Biochemist: The target is a bacterial antibiotic biosynthesis monooxygenase: MAVRVFIEREIDPGNEIKLHNLLLKLRAKAIQARGYISGQTLRSVDDPNRFLVISTWNSLEEWRNWENDPDRKAIQEEIDKLLRVPSRVSVYVYE

The starting binder is a nanobody: EVQLVESGGGLVQPGGSLRLSCAASGFTFSDYAMSWVRQAPGKGLEWIGRISTEGNTYYNPSLKSLVTISRDNSKNTLYLQMNSLRAEDTATYYCARGFSVYGGRVDLNAPGSYWGQGTTVTVSS

This is the structural model for those sequences.
Amino acid sequence: MAVRVFIEREIDPGNEIKLHNLLLKLRAKAIQARGYISGQTLRSVDDPNRFLVISTWNSLEEWRNWENDPDRKAIQEEIDKLLRVPSRVSVYVYE
Amino acid sequence: EVQLVESGGGLVQPGGSLRLSCAASGFTFSDYAMSWVRQAPGKGLEWIGRISTEGNTYYNPSLKSLVTISRDNSKNTLYLQMNSLRAEDTATYYCARGFSVYGGRVDLNAPGSYWGQGTTVTVSS
Repeated sequence: MAVRVFIEREIDPGNEIKLHNLLLKLRAKAIQARGYISGQTLRSVDDPNRFLVISTWNSLEEWRNWENDPDRKAIQEEIDKLLRVPSRVSVYVYE
Repeated sequence: EVQLVESGGGLVQPGGSLRLSCAASGFTFSDYAMSWVRQAPGKGLEWIGRISTEGNTYYNPSLKSLVTISRDNSKNTLYLQMNSLRAEDTATYYCARGFSVYGGRVDLNAPGSYWGQGTTVTVSS
């Protein structure tokens, strides 16, 4: 059963370019992962430091395998340094 | 191996103050943002706040006036100062590195999360 994954991130001001580059690296790895379907990166019109990544995966298990991927974890550690609050993750199934 | 060891918990009277410490080892402490979380008995994990590598602090709005987070990179130590303590602040307090919030809840067992065993604070008269 396919899932949609929503990841909200809020950066310290001035880290937009660094986050952009890290998200590109993350996407490049994710598109090679088993079960990846699609992804989008969105930026809030109301708060320029707030970002939303929406990805679609063929199954919850494949999302969790990607979530545990060592390359993902390394990139996410670098992303975490740019954030003012922890990343917020929500996973939904289609109804 | 990443290790985080909290200390400084104990019994304190309502209205009192307490400073918790977290000794970090197994990684370059100054390269990481650090957080405090807590768990009251029978409750879920609650994020308290975060301090960046540059020392910028961000707090849970409901706790903002009660807590102060600081770090000493030369000692690899994270601190939590708590003032005007209330019975509802009774909890186990954890320091953490690298976690995310899932579905509105803190999950310290999530991939890439590191956390200590915690130190218990009891606020009782």

Where do they meet?

Structural biologist: The structures and the changes in binding all come from computation, not measurement. Numbering runs sequentially along each chain, without an antibody scheme. The nanobody's CDR3 pairs with the target's strand around V89 and reaches helical residues E67, N68 and E77. CDR1 lies by target E77 and K81, while CDR2 and framework W47 cover target D12, D80 and the loop from L83 to P86.

Biochemist: What does V101M do? Binder V101 makes backbone hydrogen bonds with target S87 and V89 and rests against R88.

Structural biologist: It is predicted to strengthen binding, and this design becomes the current lead. Methionine keeps those contacts and also reaches target P86, while binder Y32 gains packing against target E77. The longer nonpolar side chain probably covers more surface.

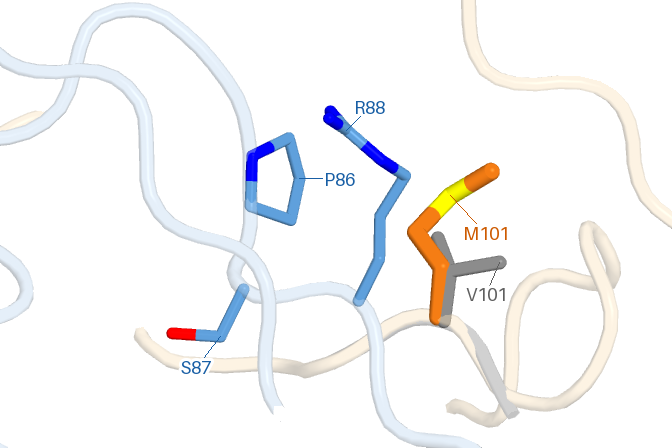
V101M beside target P86, S87 and R88, with the old side chain gray, the new one orange and target residues blue. Each close-up shows one of several predicted models, with close polar atoms joined by dashes; the text follows the consensus of the predictions, so the two can differ.

Biochemist: And R50Y, N56Q and Y58Q together? Binder R50 forms a salt bridge with target D80, hydrogen-bonds to the D80 and L83 backbone, and touches R84 and V85. Binder N56 grazes target D12, while Y58 hydrogen-bonds to it and touches R84.

Structural biologist: Predicted binding is far weaker, so the current lead stays. The model cannot place this design reliably. Losing arginine's polar network is a plausible cause, but the three substitutions cannot be separated here.

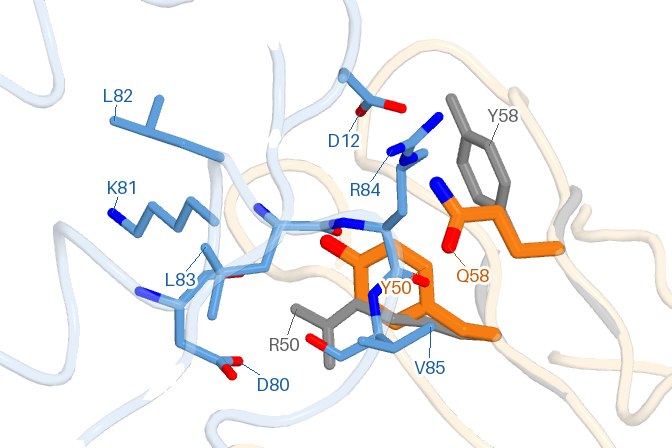
R50Y and Y58Q overlaid on the earlier pose, with target D12 and D80 through V85.

Biochemist: Binder G103 shares a backbone hydrogen bond with target V89. How does G103F fare?

Structural biologist: It is predicted to be tolerated, with no clear gain, and is not adopted. The bond persists and the ring lies against target S90, V91 and Y92, so there appears to be room, though added contact need not improve a design.

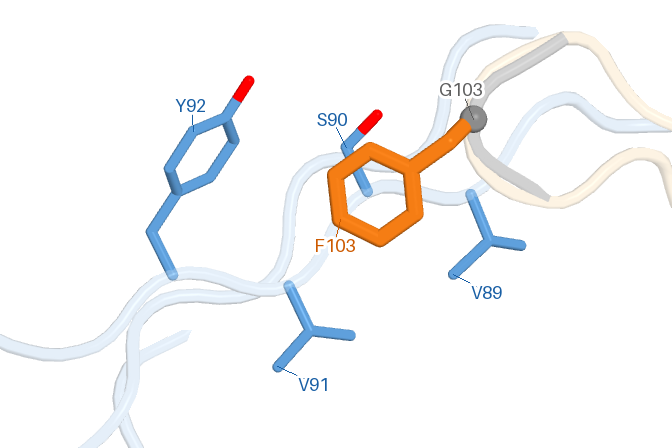
G103F with target V89, S90, V91 and Y92.

Biochemist: What about S100R, where the binder's serine rests against target S87?

Structural biologist: This design is much less likely to bind, by the model, and is set aside. No dependable arrangement of the complex emerges, so there are no contacts to explain why.

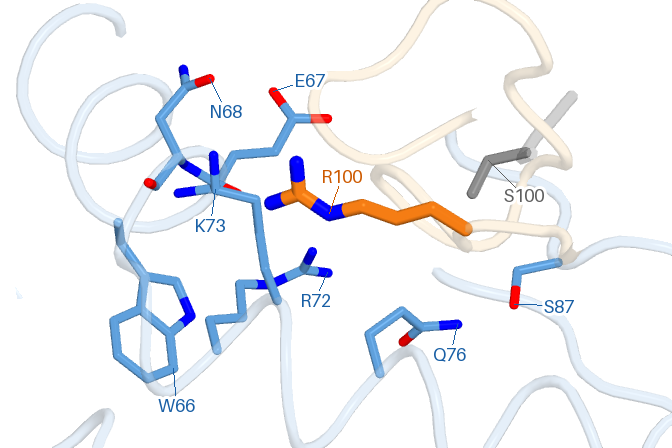
S100R overlaid on the earlier pose, with target residues including E67, N68 and S87.

Biochemist: Binder T53 has no consistent contact with the target. Does T53I matter?

Structural biologist: Predicted binding is essentially unchanged, and the current lead stands. Isoleucine finds no steady partner either, which may be why. Elsewhere, binder Y102 loses its packing against target E67.

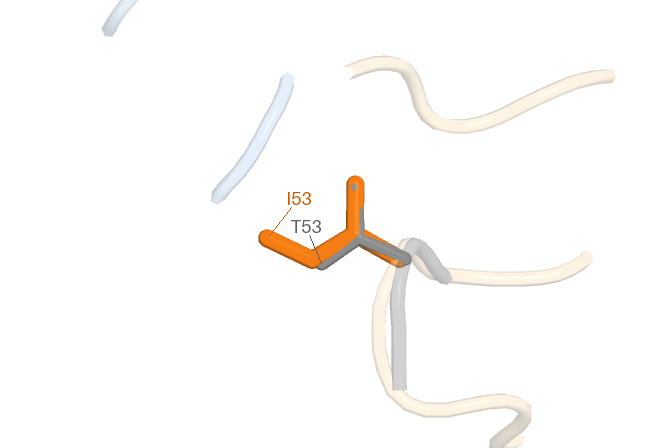
T53I, with no target residue close enough to draw.

Biochemist: R50K keeps the positive charge where the binder meets target D80 and the L83 to V85 stretch. What follows?

Structural biologist: The calculation disfavors it, so arginine stays. Lysine still hydrogen-bonds to the target's D80 and L83 backbone but loses the salt bridge and packing, although binder D31 gains a backbone hydrogen bond to target K81. Arginine's broad guanidinium group can probably serve more partners at once than a single amine can.

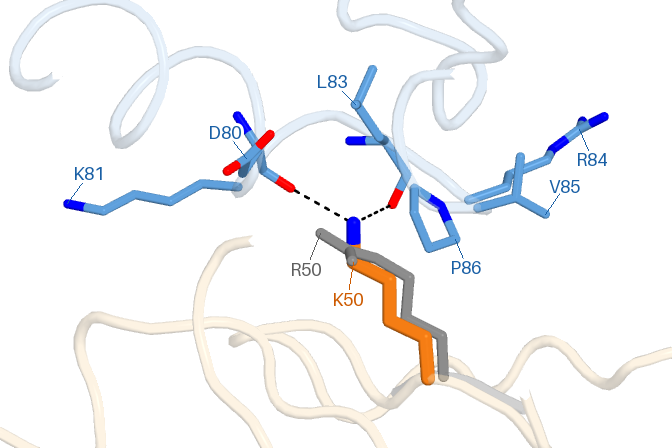
R50K with target D80, K81 and L83 through P86.

Biochemist: Suppose M34L, T53I and G103F come together. Binder M34 and T53 lack steady target contacts, and G103 has its backbone bond to target V89.

Structural biologist: The combination is predicted to be advantageous, and all three enter the current lead. Binder I53 now leans on target K81, F103 keeps the backbone bond and covers target S90, V91 and Y92, and L34 makes no steady contact. Since T53I and G103F are each neutral alone, the gain could come from M34L or from the substitutions acting together.

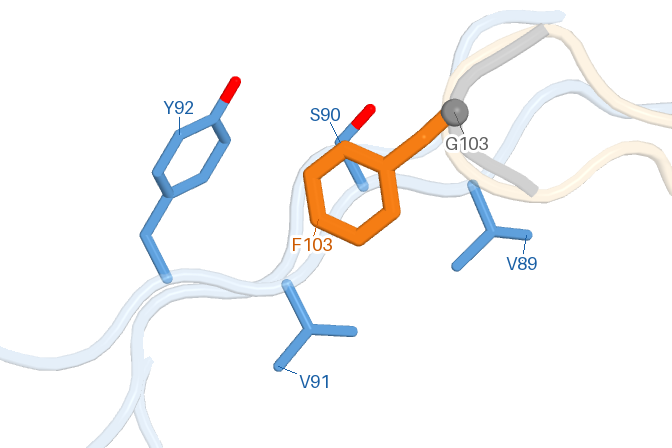
G103F in the combined design, with target V89 through Y92.

Biochemist: What happens with R50V? Binder R50 still has its polar bonds to target D80 and L83, and now lies against L83 and V85.

Structural biologist: It is predicted to weaken binding greatly and is dropped. Valine touches only target R84, and binder Y32 loses its contacts with target E77. A short hydrocarbon cannot replace arginine's polar bonds, which likely accounts for the loss.

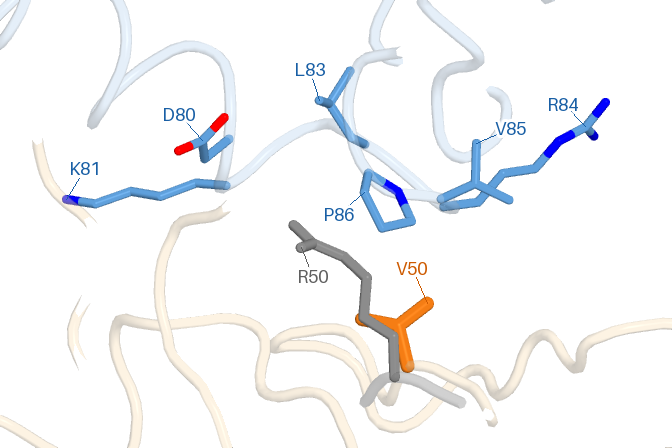
R50V with target D80, K81 and L83 through P86.

Biochemist: And E54A, at a binder glutamate with no stable target partner?

Structural biologist: Predicted binding is stronger, so A54 joins the current lead. Alanine only brushes target D12, too little to explain the gain. Removing a negative charge near that aspartate may relieve repulsion.

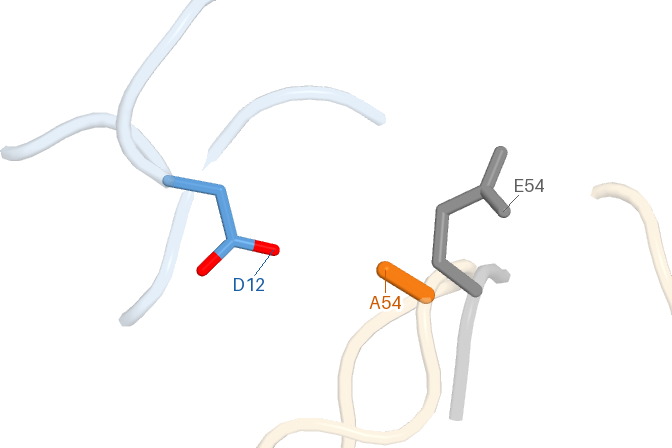
E54A with target D12.

Biochemist: Binder A33 just grazes target D80. What does A33K do?

Structural biologist: It is disfavored by the calculation and not kept. Lysine forms a salt bridge with target D12, touches K81 and L83, and hydrogen-bonds to the L83 backbone. However, binder S52 and Y58 lose their hydrogen bonds to D12, and R50 trades packing on target L83 for a bond to the V85 backbone. The new contacts seem to come at the expense of a better network.

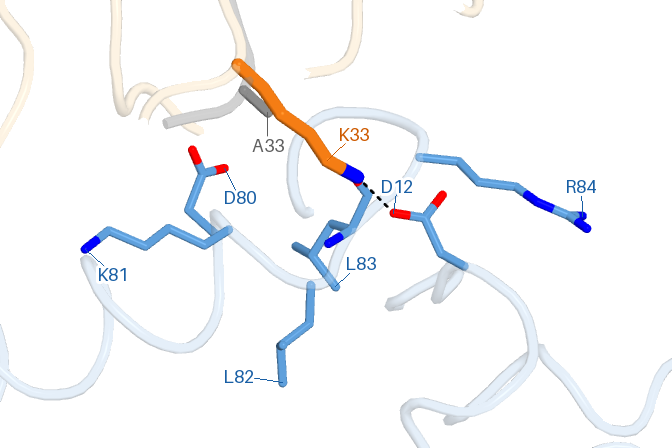
A33K with target D12 and D80 through R84.

Biochemist: In the current lead, binder I53 only skims target K81. How about I53E?

Structural biologist: That is predicted to be very damaging, so isoleucine remains. Glutamate also just skims K81, forming no salt bridge. Binder S52 loses its bond to target D12, and R50 its packing on target L83. An unpaired negative charge may be costly in a loop facing target D12 and D80.

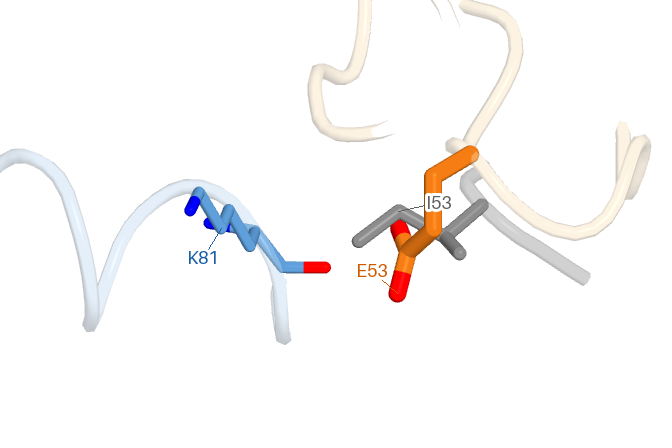
I53E with target K81.

Biochemist: Consider R50Y, G98I and F103K. Binder R50 holds target D80 and the adjoining loop, G98 lightly touches D80, and F103 lies along target V89 to Y92.

Structural biologist: By the model, this design is far less likely to bind, and none of it carries forward. Its position on the target is uncertain. R50Y is a suspect, given the other replacements of that arginine, but either accompanying substitution could contribute.

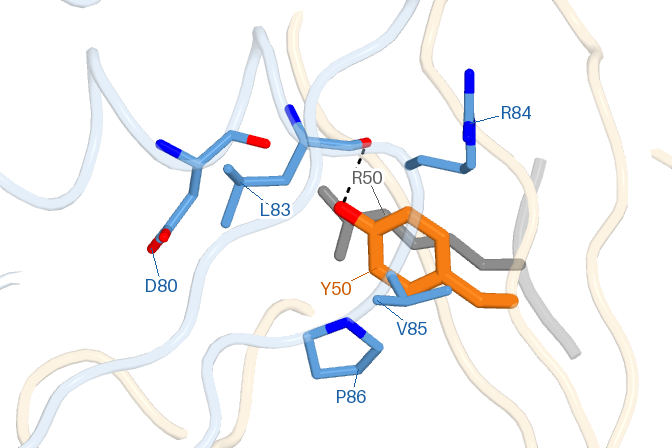
R50Y with target D80 and L83 through P86.

Biochemist: What of M101N? The binder's methionine touches target P86 and R88, with backbone bonds to S87 and V89.

Structural biologist: Predicted binding is much weaker, and methionine stays. Asparagine preserves the backbone bonds and the R88 contact but loses P86. Valine also lacks that contact, so asparagine's polarity may add to the cost of its shorter reach.

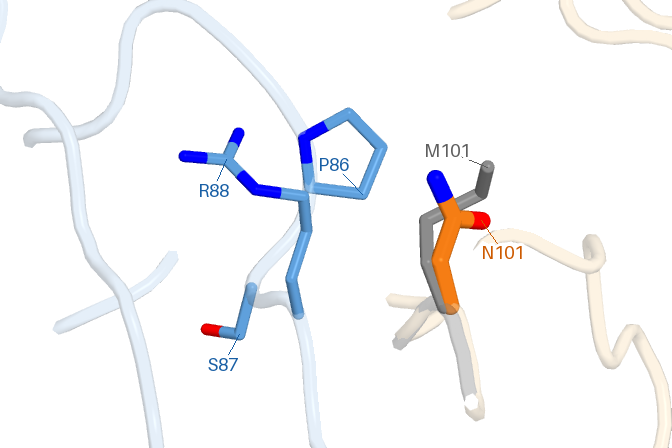
M101N with target P86, S87 and R88.

Biochemist: How does S100R fare on the current lead, with binder S100 still against target S87?

Structural biologist: Here it is favored by the calculation and is adopted. Arginine forms a salt bridge with target E67 and lies against V89, while binder M101 loses contact with target P86. The charge pair probably supplies the gain. This substitution is strongly disfavored without M34L, T53I, E54A and G103F, so the background seems to matter, though the contacts do not show how.

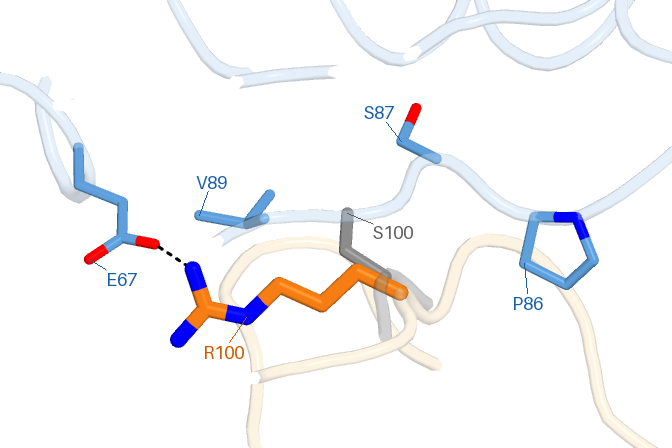
S100R with target E67, P86, S87 and V89.

Biochemist: Binder Y32 hydrogen-bonds to target E77 and sits against E77 and K81. What about Y32W?

Structural biologist: It is predicted to weaken binding, so tyrosine is retained. Tryptophan touches both residues but lacks the hydrogen bond, suggesting that tyrosine's hydroxyl is worth more here than a larger ring.

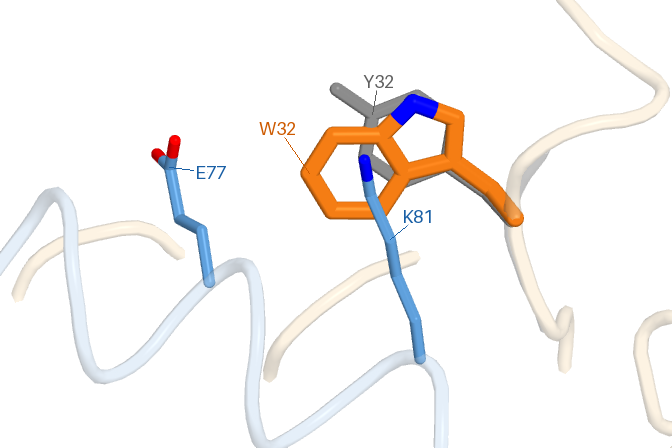
Y32W with target E77 and K81.

Biochemist: And M101P, where the binder's backbone pairs with target S87 and V89, and the residue rests on R88?

Structural biologist: The calculation strongly disfavors it, leaving the current lead in place. No trustworthy bound structure results. Proline has no backbone NH to donate and restricts the chain's shape, so it probably breaks the strand pairing.

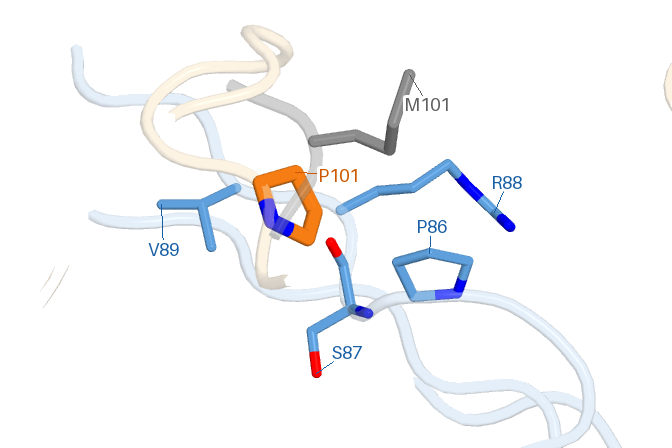
M101P overlaid on the earlier pose, with target P86 through V89.

Biochemist: Binder A33 now lightly touches target D80 and L83. What is predicted for A33V?

Structural biologist: Binding is predicted to be far weaker, so alanine stays. Valine meets target K81, and binder M101 regains target P86. Binder R50 gives up its hydrogen bond and packing with target L83 for a bond to the V85 backbone, and S52 loses target D12. As with lysine, extra bulk appears to disturb the neighboring network.

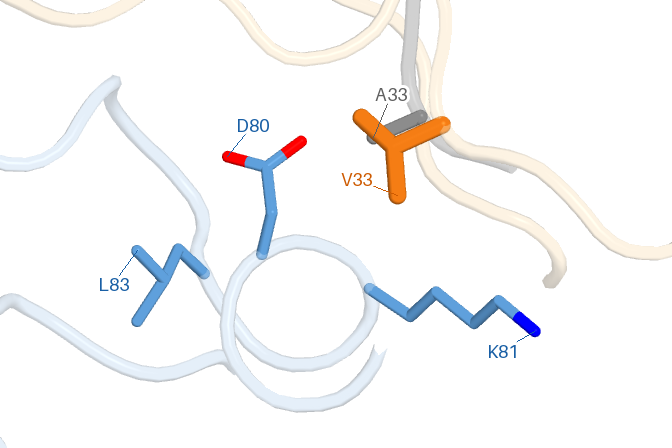
A33V with target D80, K81 and L83.

Biochemist: Binder R100 pairs with target E67 and touches V89. What does R100D do?

Structural biologist: It is predicted to be highly damaging and is discarded. Aspartate touches target S87 and V89, but the salt bridge is gone, and its charge likely repels E67. Binder Y102 gains a hydrogen bond to E67 and M101 regains target P86, evidently without compensating.

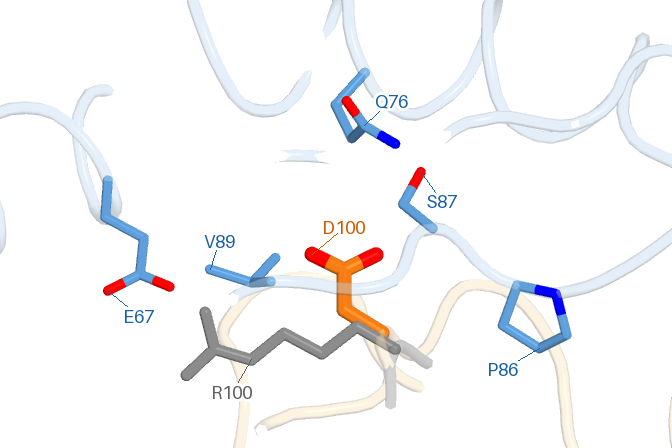
R100D with target E67, Q76, P86, S87 and V89.

Biochemist: What about R50W, at the binder arginine that bonds to target D80 and L83 and lies against V85?

Structural biologist: The model makes this design much less likely to bind, so R50 stays. Tryptophan spreads across target L83 to P86 and keeps the L83 backbone bond, but loses both interactions with D80. Binder N56 loses its bond to target D12, while Y102 gains contact with target V91. Broader packing apparently cannot replace the hold on D80.

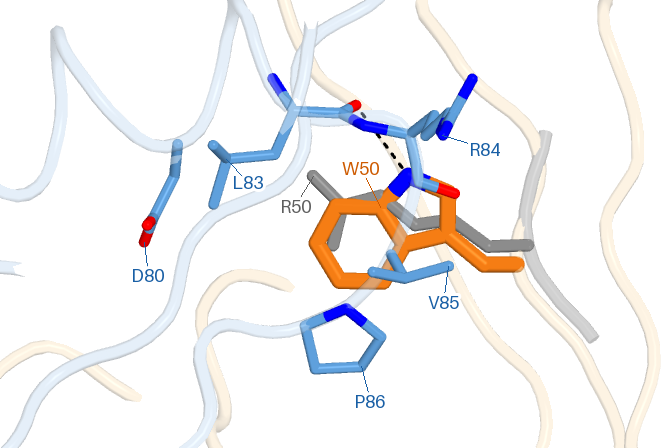
R50W with target D80 and L83 through P86.

Biochemist: Which design is best overall?

Structural biologist: The current lead, carrying M34L, T53I, E54A, S100R, V101M and G103F. Its predicted binding is far stronger than the starting nanobody's, and its interface is modelled with confidence.

Its sequence is: EVQLVESGGGLVQPGGSLRLSCAASGFTFSDYALSWVRQAPGKGLEWIGRISIAGNTYYNPSLKSLVTISRDNSKNTLYLQMNSLRAEDTATYYCARGFRMYFGRVDLNAPGSYWGQGTTVTVSS

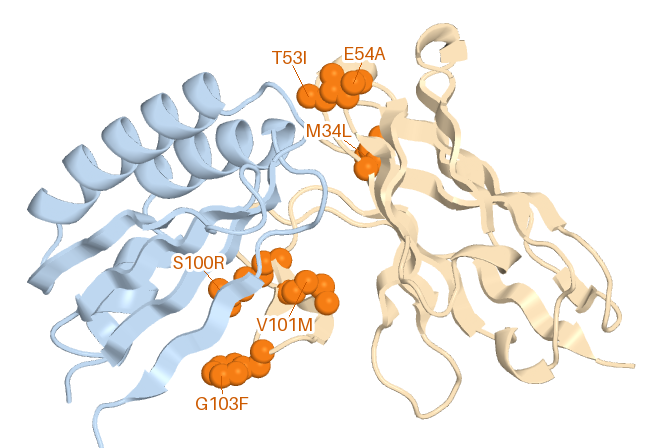
The whole final complex, with the target pale blue, the binder pale orange and side chains that differ from the start as orange spheres.

Biochemist: What does this target want from a binder?

Structural biologist: The predictions favor well-placed partners for its acidic residues. On the binder, that means R50 for target D80, R97 and Y32 for target E77, and S52, N56 and Y58 for target D12. Binder R100 serves target E67, though it is favored only in the later background.

They also favor backbone pairing with target S87 and V89 through binder positions 101 and 103, with a long nonpolar side chain at 101. An aromatic ring fits at 103, without a clear benefit alone. Binder W47 and F99 supply aromatic packing against target P86, although no substitution probes them.

The predictions argue against replacing binder R50, even with lysine, enlarging A33, or swapping Y32 for tryptophan. They likewise disfavor asparagine or proline at 101, and acidic side chains at 53, 54 or 100. Extra contacts appear to count for little when they displace the existing polar network.